The target was a VapC family toxin from a type II toxin-antitoxin system of Bacteroidota. The site comprised its C-terminal strand and a neighboring, largely hydrophobic surface formed by helices, loops and other strands.

Target sequence: MNGIDLQAFCDTNIAIYLLSGDEHLAELLQGMDTKLSFITELELLSKPNITPGETVKTKAFINQCTVVDISPAIKKKVIEIRLKMKIKLPDAIIAASAITLGLPIITADKQFEKIPGLSAIIVNR

The starting design was a 63-residue minibinder: MTEEERKEAEKEGEKLFDENLKKKKVSVPDLPIPIYFSNLPNEKVIEQARAFFVQAYVIRAQQ

Predicted starting complex, target first:
């Protein structure tokens, strides 16, 4: 694209699909600066029964992304979102991070459409 | 796909996105993984969505 750096957050399930070798999704996201929340990094690396080989592969994937840590602004937004709707804490952290950075989220989960201020790219798997 | 075909697909994608921006959901037709865009609140996000839409549209044209 003509000088526009394409950036978006991926939620944890999208990251899992990419790690699992989803070729269509990988092509769709080619060349993008992929943002992951620190919470996604934790979820990926702490999955039950993860093997050493899976850990190495997962770390390599994460190193190709930009990991966004928690911040005071993100914490404030998490609280605002969760006071207004029922949403699990990890999902709220991802949504809050995307809103705070002014970036869309890529997700298969339609709940993100309901979050005020969040732009969602919904992927129908 | 030739460079000329790719540039034409990009122009088609840009036009399609701009024509449909006012809709509640802006979608890319006939992708192997269907996608759509929801809630485009400001110009920065619109530019990101437009660029992503065009990239997805070009992928569709290669099918």
């Amino acid at each position: 694209m003509n000088g526009i750096d394409l950036q978006a957050f991926c939620d944890t399930n999208i990251a899992i699909y990419l790690l699992s070798g989803d070729e269509h999704l990988a092509e769709l996201l080619q060349g993008m600066d992929t943002k992951l929340s620190f919470i996604t990094e934790l979820e990926l690396l702490s999955k039950p029964n993860i093997t050493p080989g899976e850990t190495v592969k997962t770390k390599a994937f994460i190193n190709q992304c930009t990991v966004v840590d928690i911040s005071p602004a993100i914490k404030k937004k998490v609280i605002e979102i969760r006071l207004k709707m029922k949403i699990k804490l990890p999902d709220a952290i991802i949504a809050a991070s995307a809103i705070t950075l002014g970036l869309p989220i890529i997700t298969a989960d339609k709940q993100f459409e309901k979050i005020p201020g969040l732009s969602a790219i919904i992927v129908n798997r | 796909m030739t460079e000329e075909e790719r540039k034409e697909a990009e122009k088609e994608g840009e036009k399609l996105f701009d024509e449909n921006l006012k809709k509640k959901k802006v979608s890319v037709p006939d992708l192997p993984i269907p996608i759509y865009f929801s809630n485009l609140p400001n110009e920065k996000v619109i530019e990101q969505a437009r660029a992503f839409f065009v990239q997805a549209y070009v992928i569709r044209a290669q099918q």

All structures were predicted, and every binding outcome was inferred from them rather than measured. Initially, the binder's strand paired with the target's C-terminal strand, while its second helix lay across target Leu6, Leu28 and Ile121. Each round applied swaps to the best design so far, called the parent. Swaps always refer to binder residues.

Round 1 tested Phe37Gly + Ile59Asn. Phe37, in the strand, had rested on target Ile121, and Ile59, in the second helix, on target Glu27 and Leu28. The variant ranked far lower than the parent. It could not be placed reliably on the target, possibly because two hydrophobic contacts were removed and glycine loosened the strand.

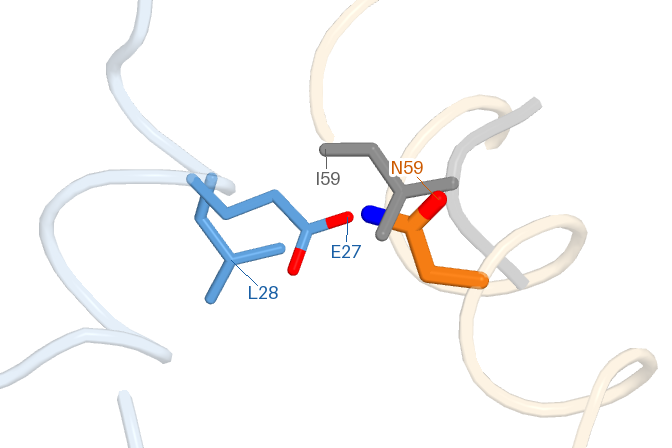
Ile59Asn, with the old side chain in gray, the new one in orange, and target Glu27 and Leu28 in blue. Only one of the repeated predictions is pictured each time, with dashes for its possible hydrogen bonds; the discussion ignores those that don't recur across predictions.

Round 2 introduced Pro34Glu + Gln63Asn. Pro34 had paired with the backbone of target Asn124, whereas terminal Gln63 had no lasting contact. The calculation favored the variant, which became the parent. The strand pairing slid by two residues: binder Pro32, Glu34 and Tyr36 now formed backbone hydrogen bonds with target Asn124, Ile122 and Ala120, respectively. Replacing proline, which lacks a backbone NH, may have permitted this register, although binder Lys25 lost its salt bridge to target Glu113.

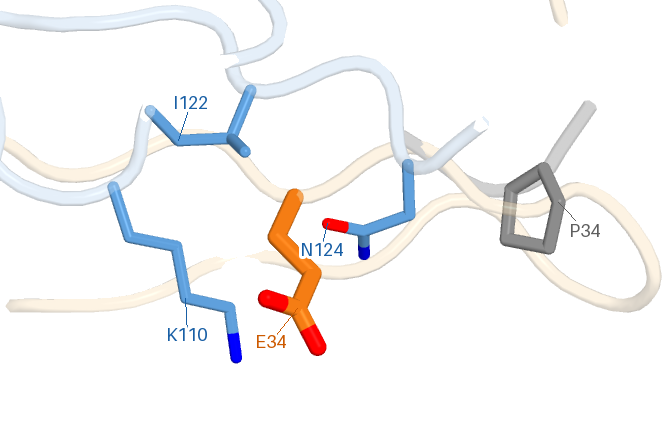
Pro34Glu near target Lys110, Ile122 and Asn124, with the old binder laid onto the new pose.

Round 3 combined Ser38Gly + Val45Ser. Ser38, in the loop after the strand, had contacted target Gly117, Leu118 and Ser119, and helical Val45 had lain against target Gly102 and Leu103. The pair was superior by the score and was kept. Gly38 formed a backbone bond with target Leu118, while Ser45 bonded to target Ser119 and the Gly102 backbone. Smaller residues probably let the loop and helix settle against these polar groups.

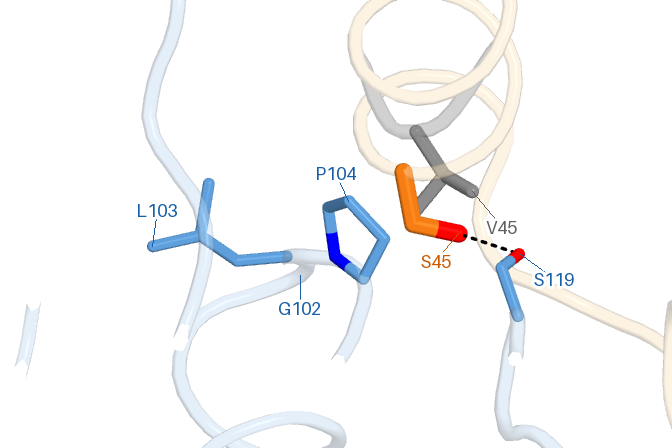
Val45Ser with target Gly102, Leu103, Pro104 and Ser119.

In round 4, Leu31Glu + Tyr36Val replaced a loop leucine that grazed target Leu28 and a strand tyrosine that covered target Glu113 and Ile122. The change was predicted to be strongly deleterious. Val36 paired with target Ile122 and binder Glu34 with target Asn124, restoring the original register. The tyrosine ring may have helped hold the newer arrangement, though its effect was not isolated.

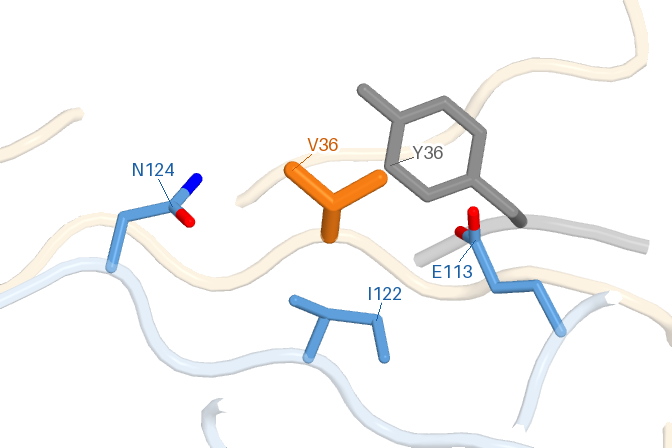
Tyr36Val near target Glu113, Ile122 and Asn124, with the old binder superimposed on the new pose.

Round 5 placed Lys44Asn + Ile59Lys in the second helix. Lys44 had only brushed target residues 101 to 103, and Ile59 had leaned on target Glu27 and Leu28. The variant ranked about level with the parent, which was retained. Asn44 and Lys59 bonded to the backbones of target Gly102 and Glu27, respectively, perhaps merely compensating for lost packing.

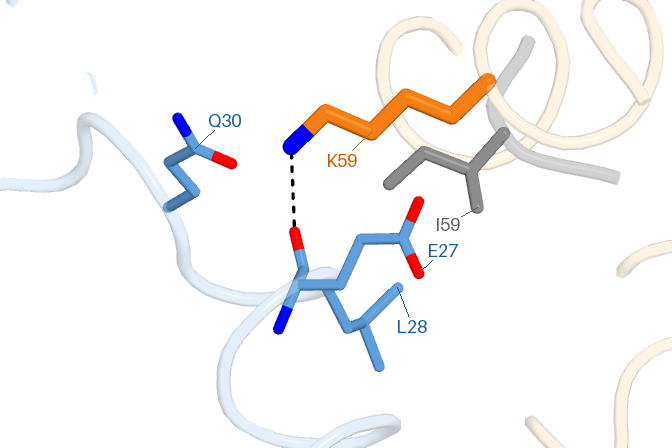
Ile59Lys with target Glu27, Leu28 and Gln30.

Round 6 examined Lys44Arg + Gln55Lys. Lys44 still had only marginal contacts, while Gln55, further along the helix, bonded to the backbone of target Leu28. The variant ranked higher and was carried forward. Arg44 hydrogen-bonded to target Gln7 and the Leu101 backbone, and Lys55 to the backbones of target Leu28 and Gln30. Long, positively charged donors plausibly suited these exposed carbonyl oxygens.

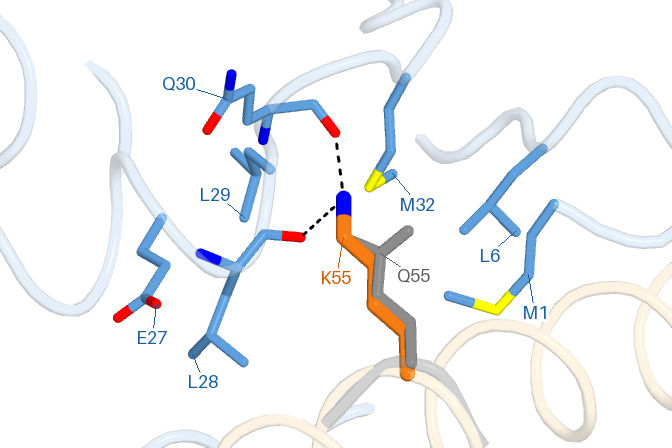
Gln55Lys among target residues including Leu28, Gln30 and Met32.

Round 7 tested Pro41His + Ala49Tyr. Loop residue Pro41 had skimmed target Gly117 and Ser119, and helical Ala49 had scarcely reached target Pro104 and Ile121. The pair was inferior by the score. Tyr49 pressed against both of those neighbors, but His41 made no stable contact and the pose moved. The bulky ring may have displaced the binder, so that added packing came at the expense of existing contacts.

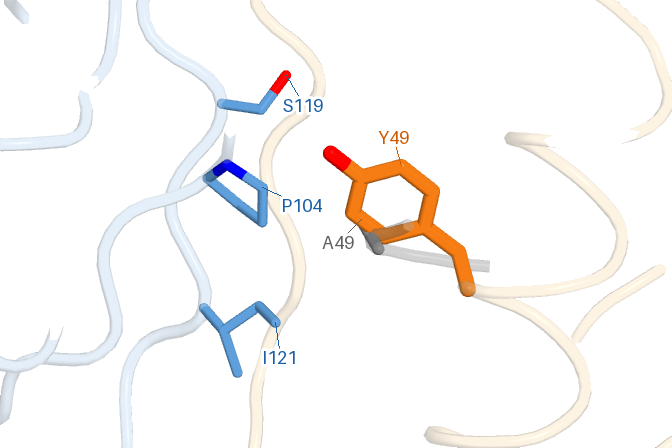
Ala49Tyr with target Pro104, Ser119 and Ile121.

Round 8 introduced Phe37Asp + Ala51Ser. In the parent, Phe37 lay against target Ser119, and helical Ala51 lightly touched target Leu6. The calculation strongly disfavored the variant. Asp37 made only glancing contact with target Leu118 and Ser119, while Ser51 behaved much like alanine. A likely cost was the exchange of aromatic packing for a short, charged group that prefers water.

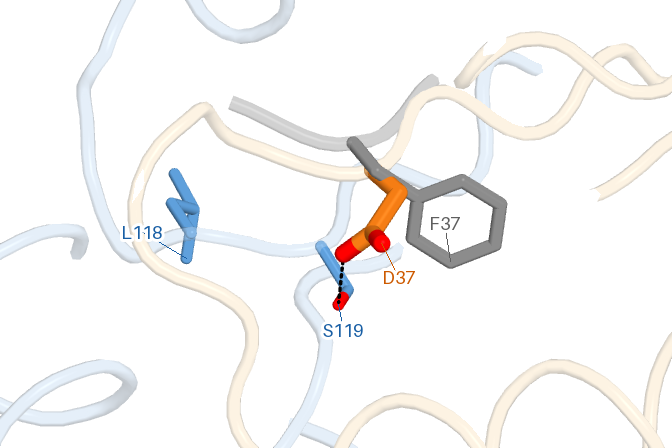
Phe37Asp beside target Leu118 and Ser119.

Round 9 applied Gly38Phe + Lys55Gln. Gly38 had paired with target Leu118, and Lys55 had bonded to target Leu28 and Gln30. The variant was far inferior by the score. Gln55 preserved both bonds, but Phe38 paired with target Ala120 and lay on Glu113 and Ile122, where binder Tyr36 had been. This suggested that a large residue at position 38 fitted poorly in the parent's register.

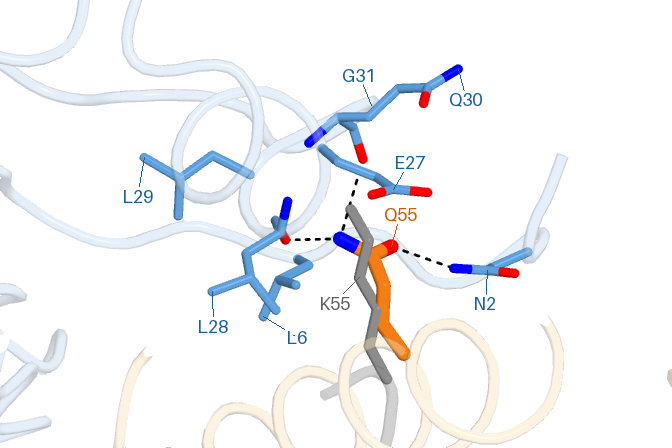
Lys55Gln among target residues including Glu27, Leu28 and Gln30.

Round 10 altered the loop with Pro41Ala + Asn42Ser. Pro41 had sat at the fringe of target Gly117 and Ser119, and Asn42 against target Gly102. The swaps were predicted to be beneficial and entered the parent. Both new residues touched the target only lightly; binder Ser45 gained packing against target Gly102, while binder Arg44 lost its bond to target Leu101. The contacts offered no clear explanation, though the loop may have relaxed.

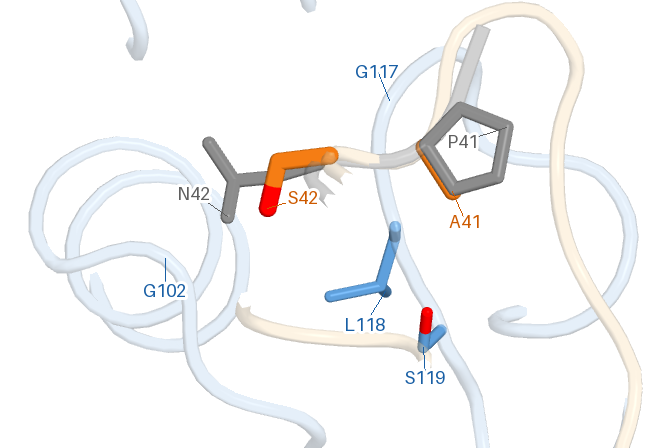
Pro41Ala + Asn42Ser with target Gly102, Gly117, Leu118 and Ser119.

Round 11 tested Asn39Ser + Ala41Pro. Asn39 had formed a backbone bond with target Gly117, and Ala41 had grazed target residues 117 to 119. The pair was predicted to be neutral and was not adopted. Ser39 kept the bond, as expected for an interaction made through the main chain, and Pro41 remained peripheral.

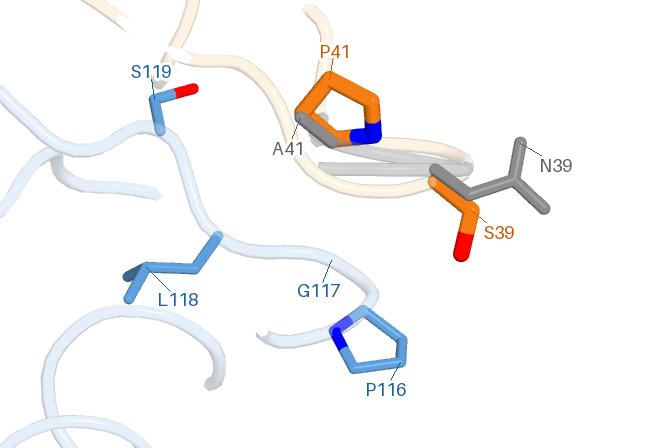
Asn39Ser + Ala41Pro alongside target Pro116 through Ser119.

In round 12, Phe37Leu + Asn39Leu replaced the ring lying on target Ser119 and the residue paired with target Gly117. The variant ranked far below the parent. No dependable binding arrangement emerged. Every variant lacking Phe37 had now fared badly, suggesting a need for the ring beyond simple hydrophobicity, although each carried a second swap.

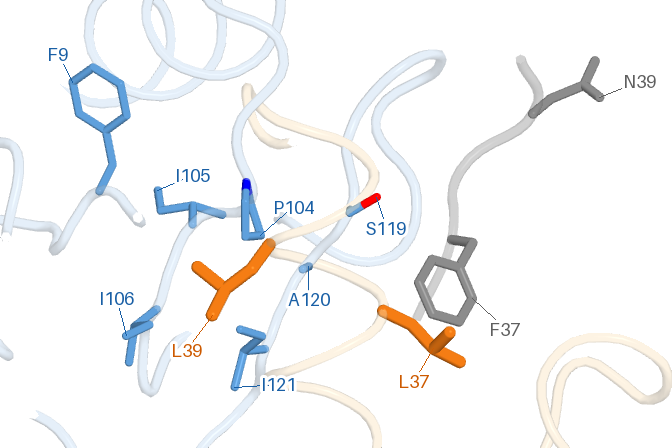
Phe37Leu + Asn39Leu laid onto the earlier design's pose, near target residues including Ser119, Ala120 and Ile121.

Round 13 combined Ala41Pro + Ala51Leu. The alanines had made faint contact with target residues 117 to 119 and Leu6, respectively. The calculation showed no clear preference, so the parent stood. Pro41 brushed the same residues and Leu51 just reached target Asp5 and Leu6, consistent with both lying at tolerant edges of the interface.

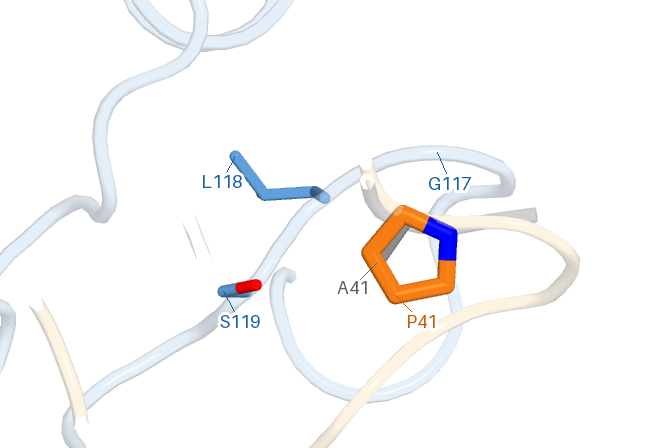
Ala41Pro with target Gly117, Leu118 and Ser119.

Round 14 examined Leu40Gly + Ala51Leu. Loop residue Leu40 had scarcely met target Gly117, and Ala51 had been similarly placed beside target Leu6. The variant was superior by the score and became the parent. The contacts of both positions stayed marginal and did not explain the gain. Since Ala51Leu had been part of a neutral pair, added loop freedom from glycine was a plausible but unproven cause.

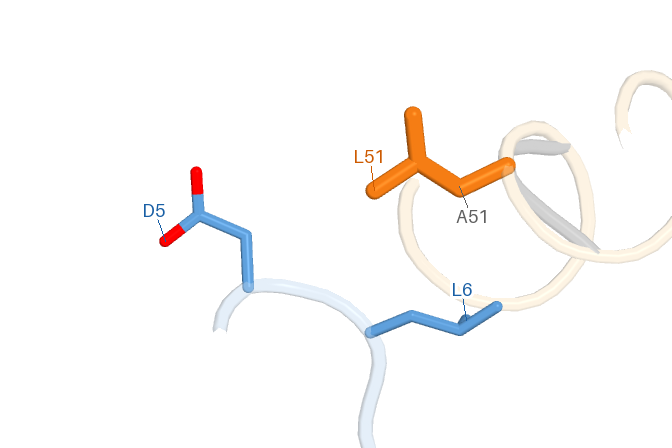
Ala51Leu beside target Asp5 and Leu6.

Round 15 introduced Leu31Glu + Asn39Glu. Leu31 by then had no persistent target contact, and Asn39 paired with target Gly117. The calculation disfavored the variant. Glu31 gained a hydrogen bond to target His24 and Glu39 retained the pairing, so the contacts left the decline unexplained. Extra negative charge near a site with several acidic residues may have contributed.

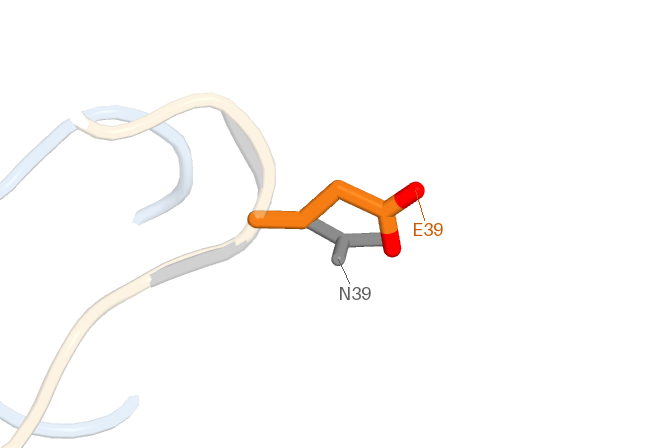
Asn39Glu, with no target residue near enough to be drawn.

Round 16 tested Gly13Ala + Phe53Ala, in the first and second helices, where neither residue had steadily touched the target. The swaps were predicted to be strongly deleterious. Neither alanine engaged the target, so the cause probably lay within the binder, where removing a large aromatic side chain could have weakened the core.

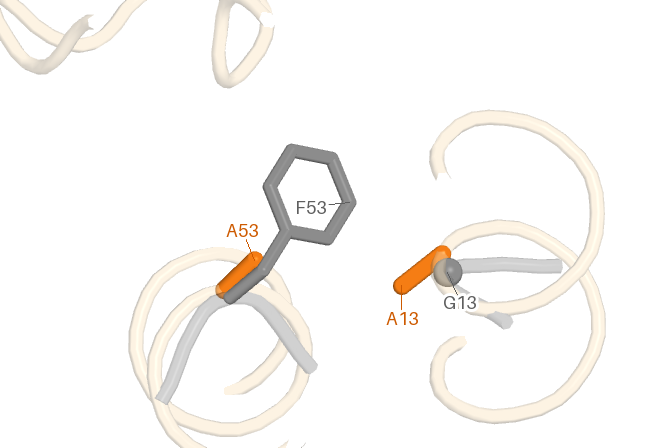
Gly13Ala + Phe53Ala, with no target residue within drawing range.

Round 17 applied Tyr36Gly + Ser42Lys. Tyr36 had rested on target Glu113 and Ile122, and Ser42 had skimmed target Gly102 and Gly117. The variant ranked far lower. Gly36 kept the backbone bond to target Ala120 but lost the packing, Lys42 made only slight contacts, and binder Glu34 came close to the like-charged target Glu113. As in round 4, backbone pairing apparently could not substitute for the ring.

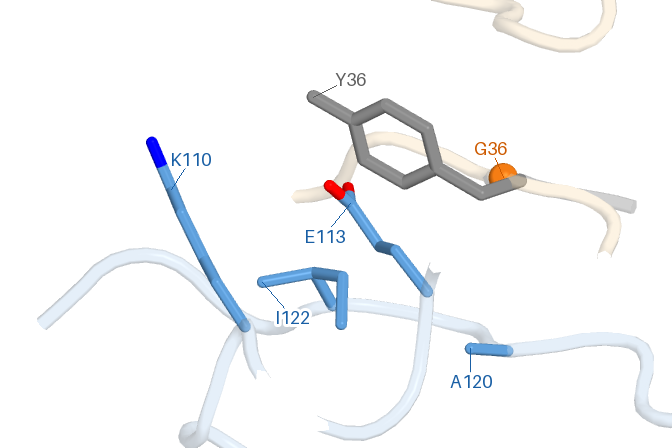
Tyr36Gly with target Lys110, Glu113, Ala120 and Ile122.

The best design overall came from round 14 and carried Pro34Glu + Ser38Gly + Leu40Gly + Pro41Ala + Asn42Ser + Lys44Arg + Val45Ser + Ala51Leu + Gln55Lys. It ranked far above the starting design, and its interface was predicted with confidence.

Final sequence: MTEEERKEAEKEGEKLFDENLKKKKVSVPDLPIEIYFGNGASERSIEQARLFFVKAYVIRAQN

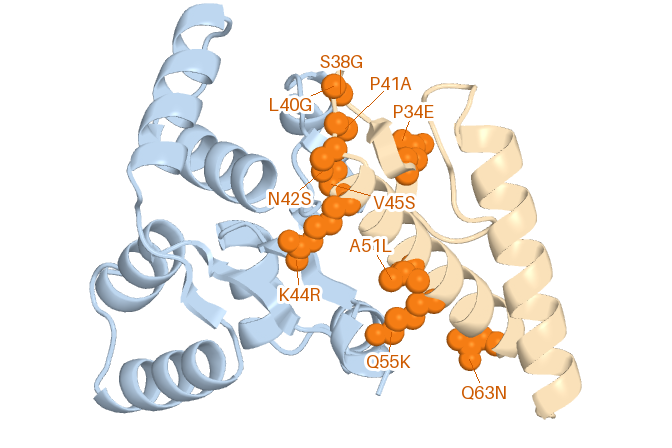
The final complex, with the target in pale blue, the binder in pale orange, and side chains that differ from the start as orange spheres.

The predictions favored a binder that paired along the target's C-terminal segment, with backbone bonds from binder positions 32, 34, 36, 38 and 39 to target Asn124, Ile122, Ala120, Leu118 and Gly117, respectively. The preferred strand had isoleucines at 33 and 35, aromatic rings at 36 and 37, and glutamate at 34, which formed a salt bridge with target Lys110. Small residues suited loop positions 38, 40 and 42.

On the binder's helix, the favored design set Phe52 into the hydrophobic patch of target Leu6, Leu28, Met32, Ile106 and Ile121, with binder Ile59 against target Glu27 and Leu28. Binder Arg44, Ser45, Gln48 and Lys55 supplied hydrogen bonds, mostly to the target backbone. Because swaps came in pairs, these individual preferences remained inferences. The predictions argued against removing the rings at 36, 37 or 53, adding bulk at 38 or 49, and introducing acidic residues at 31, 37 or 39.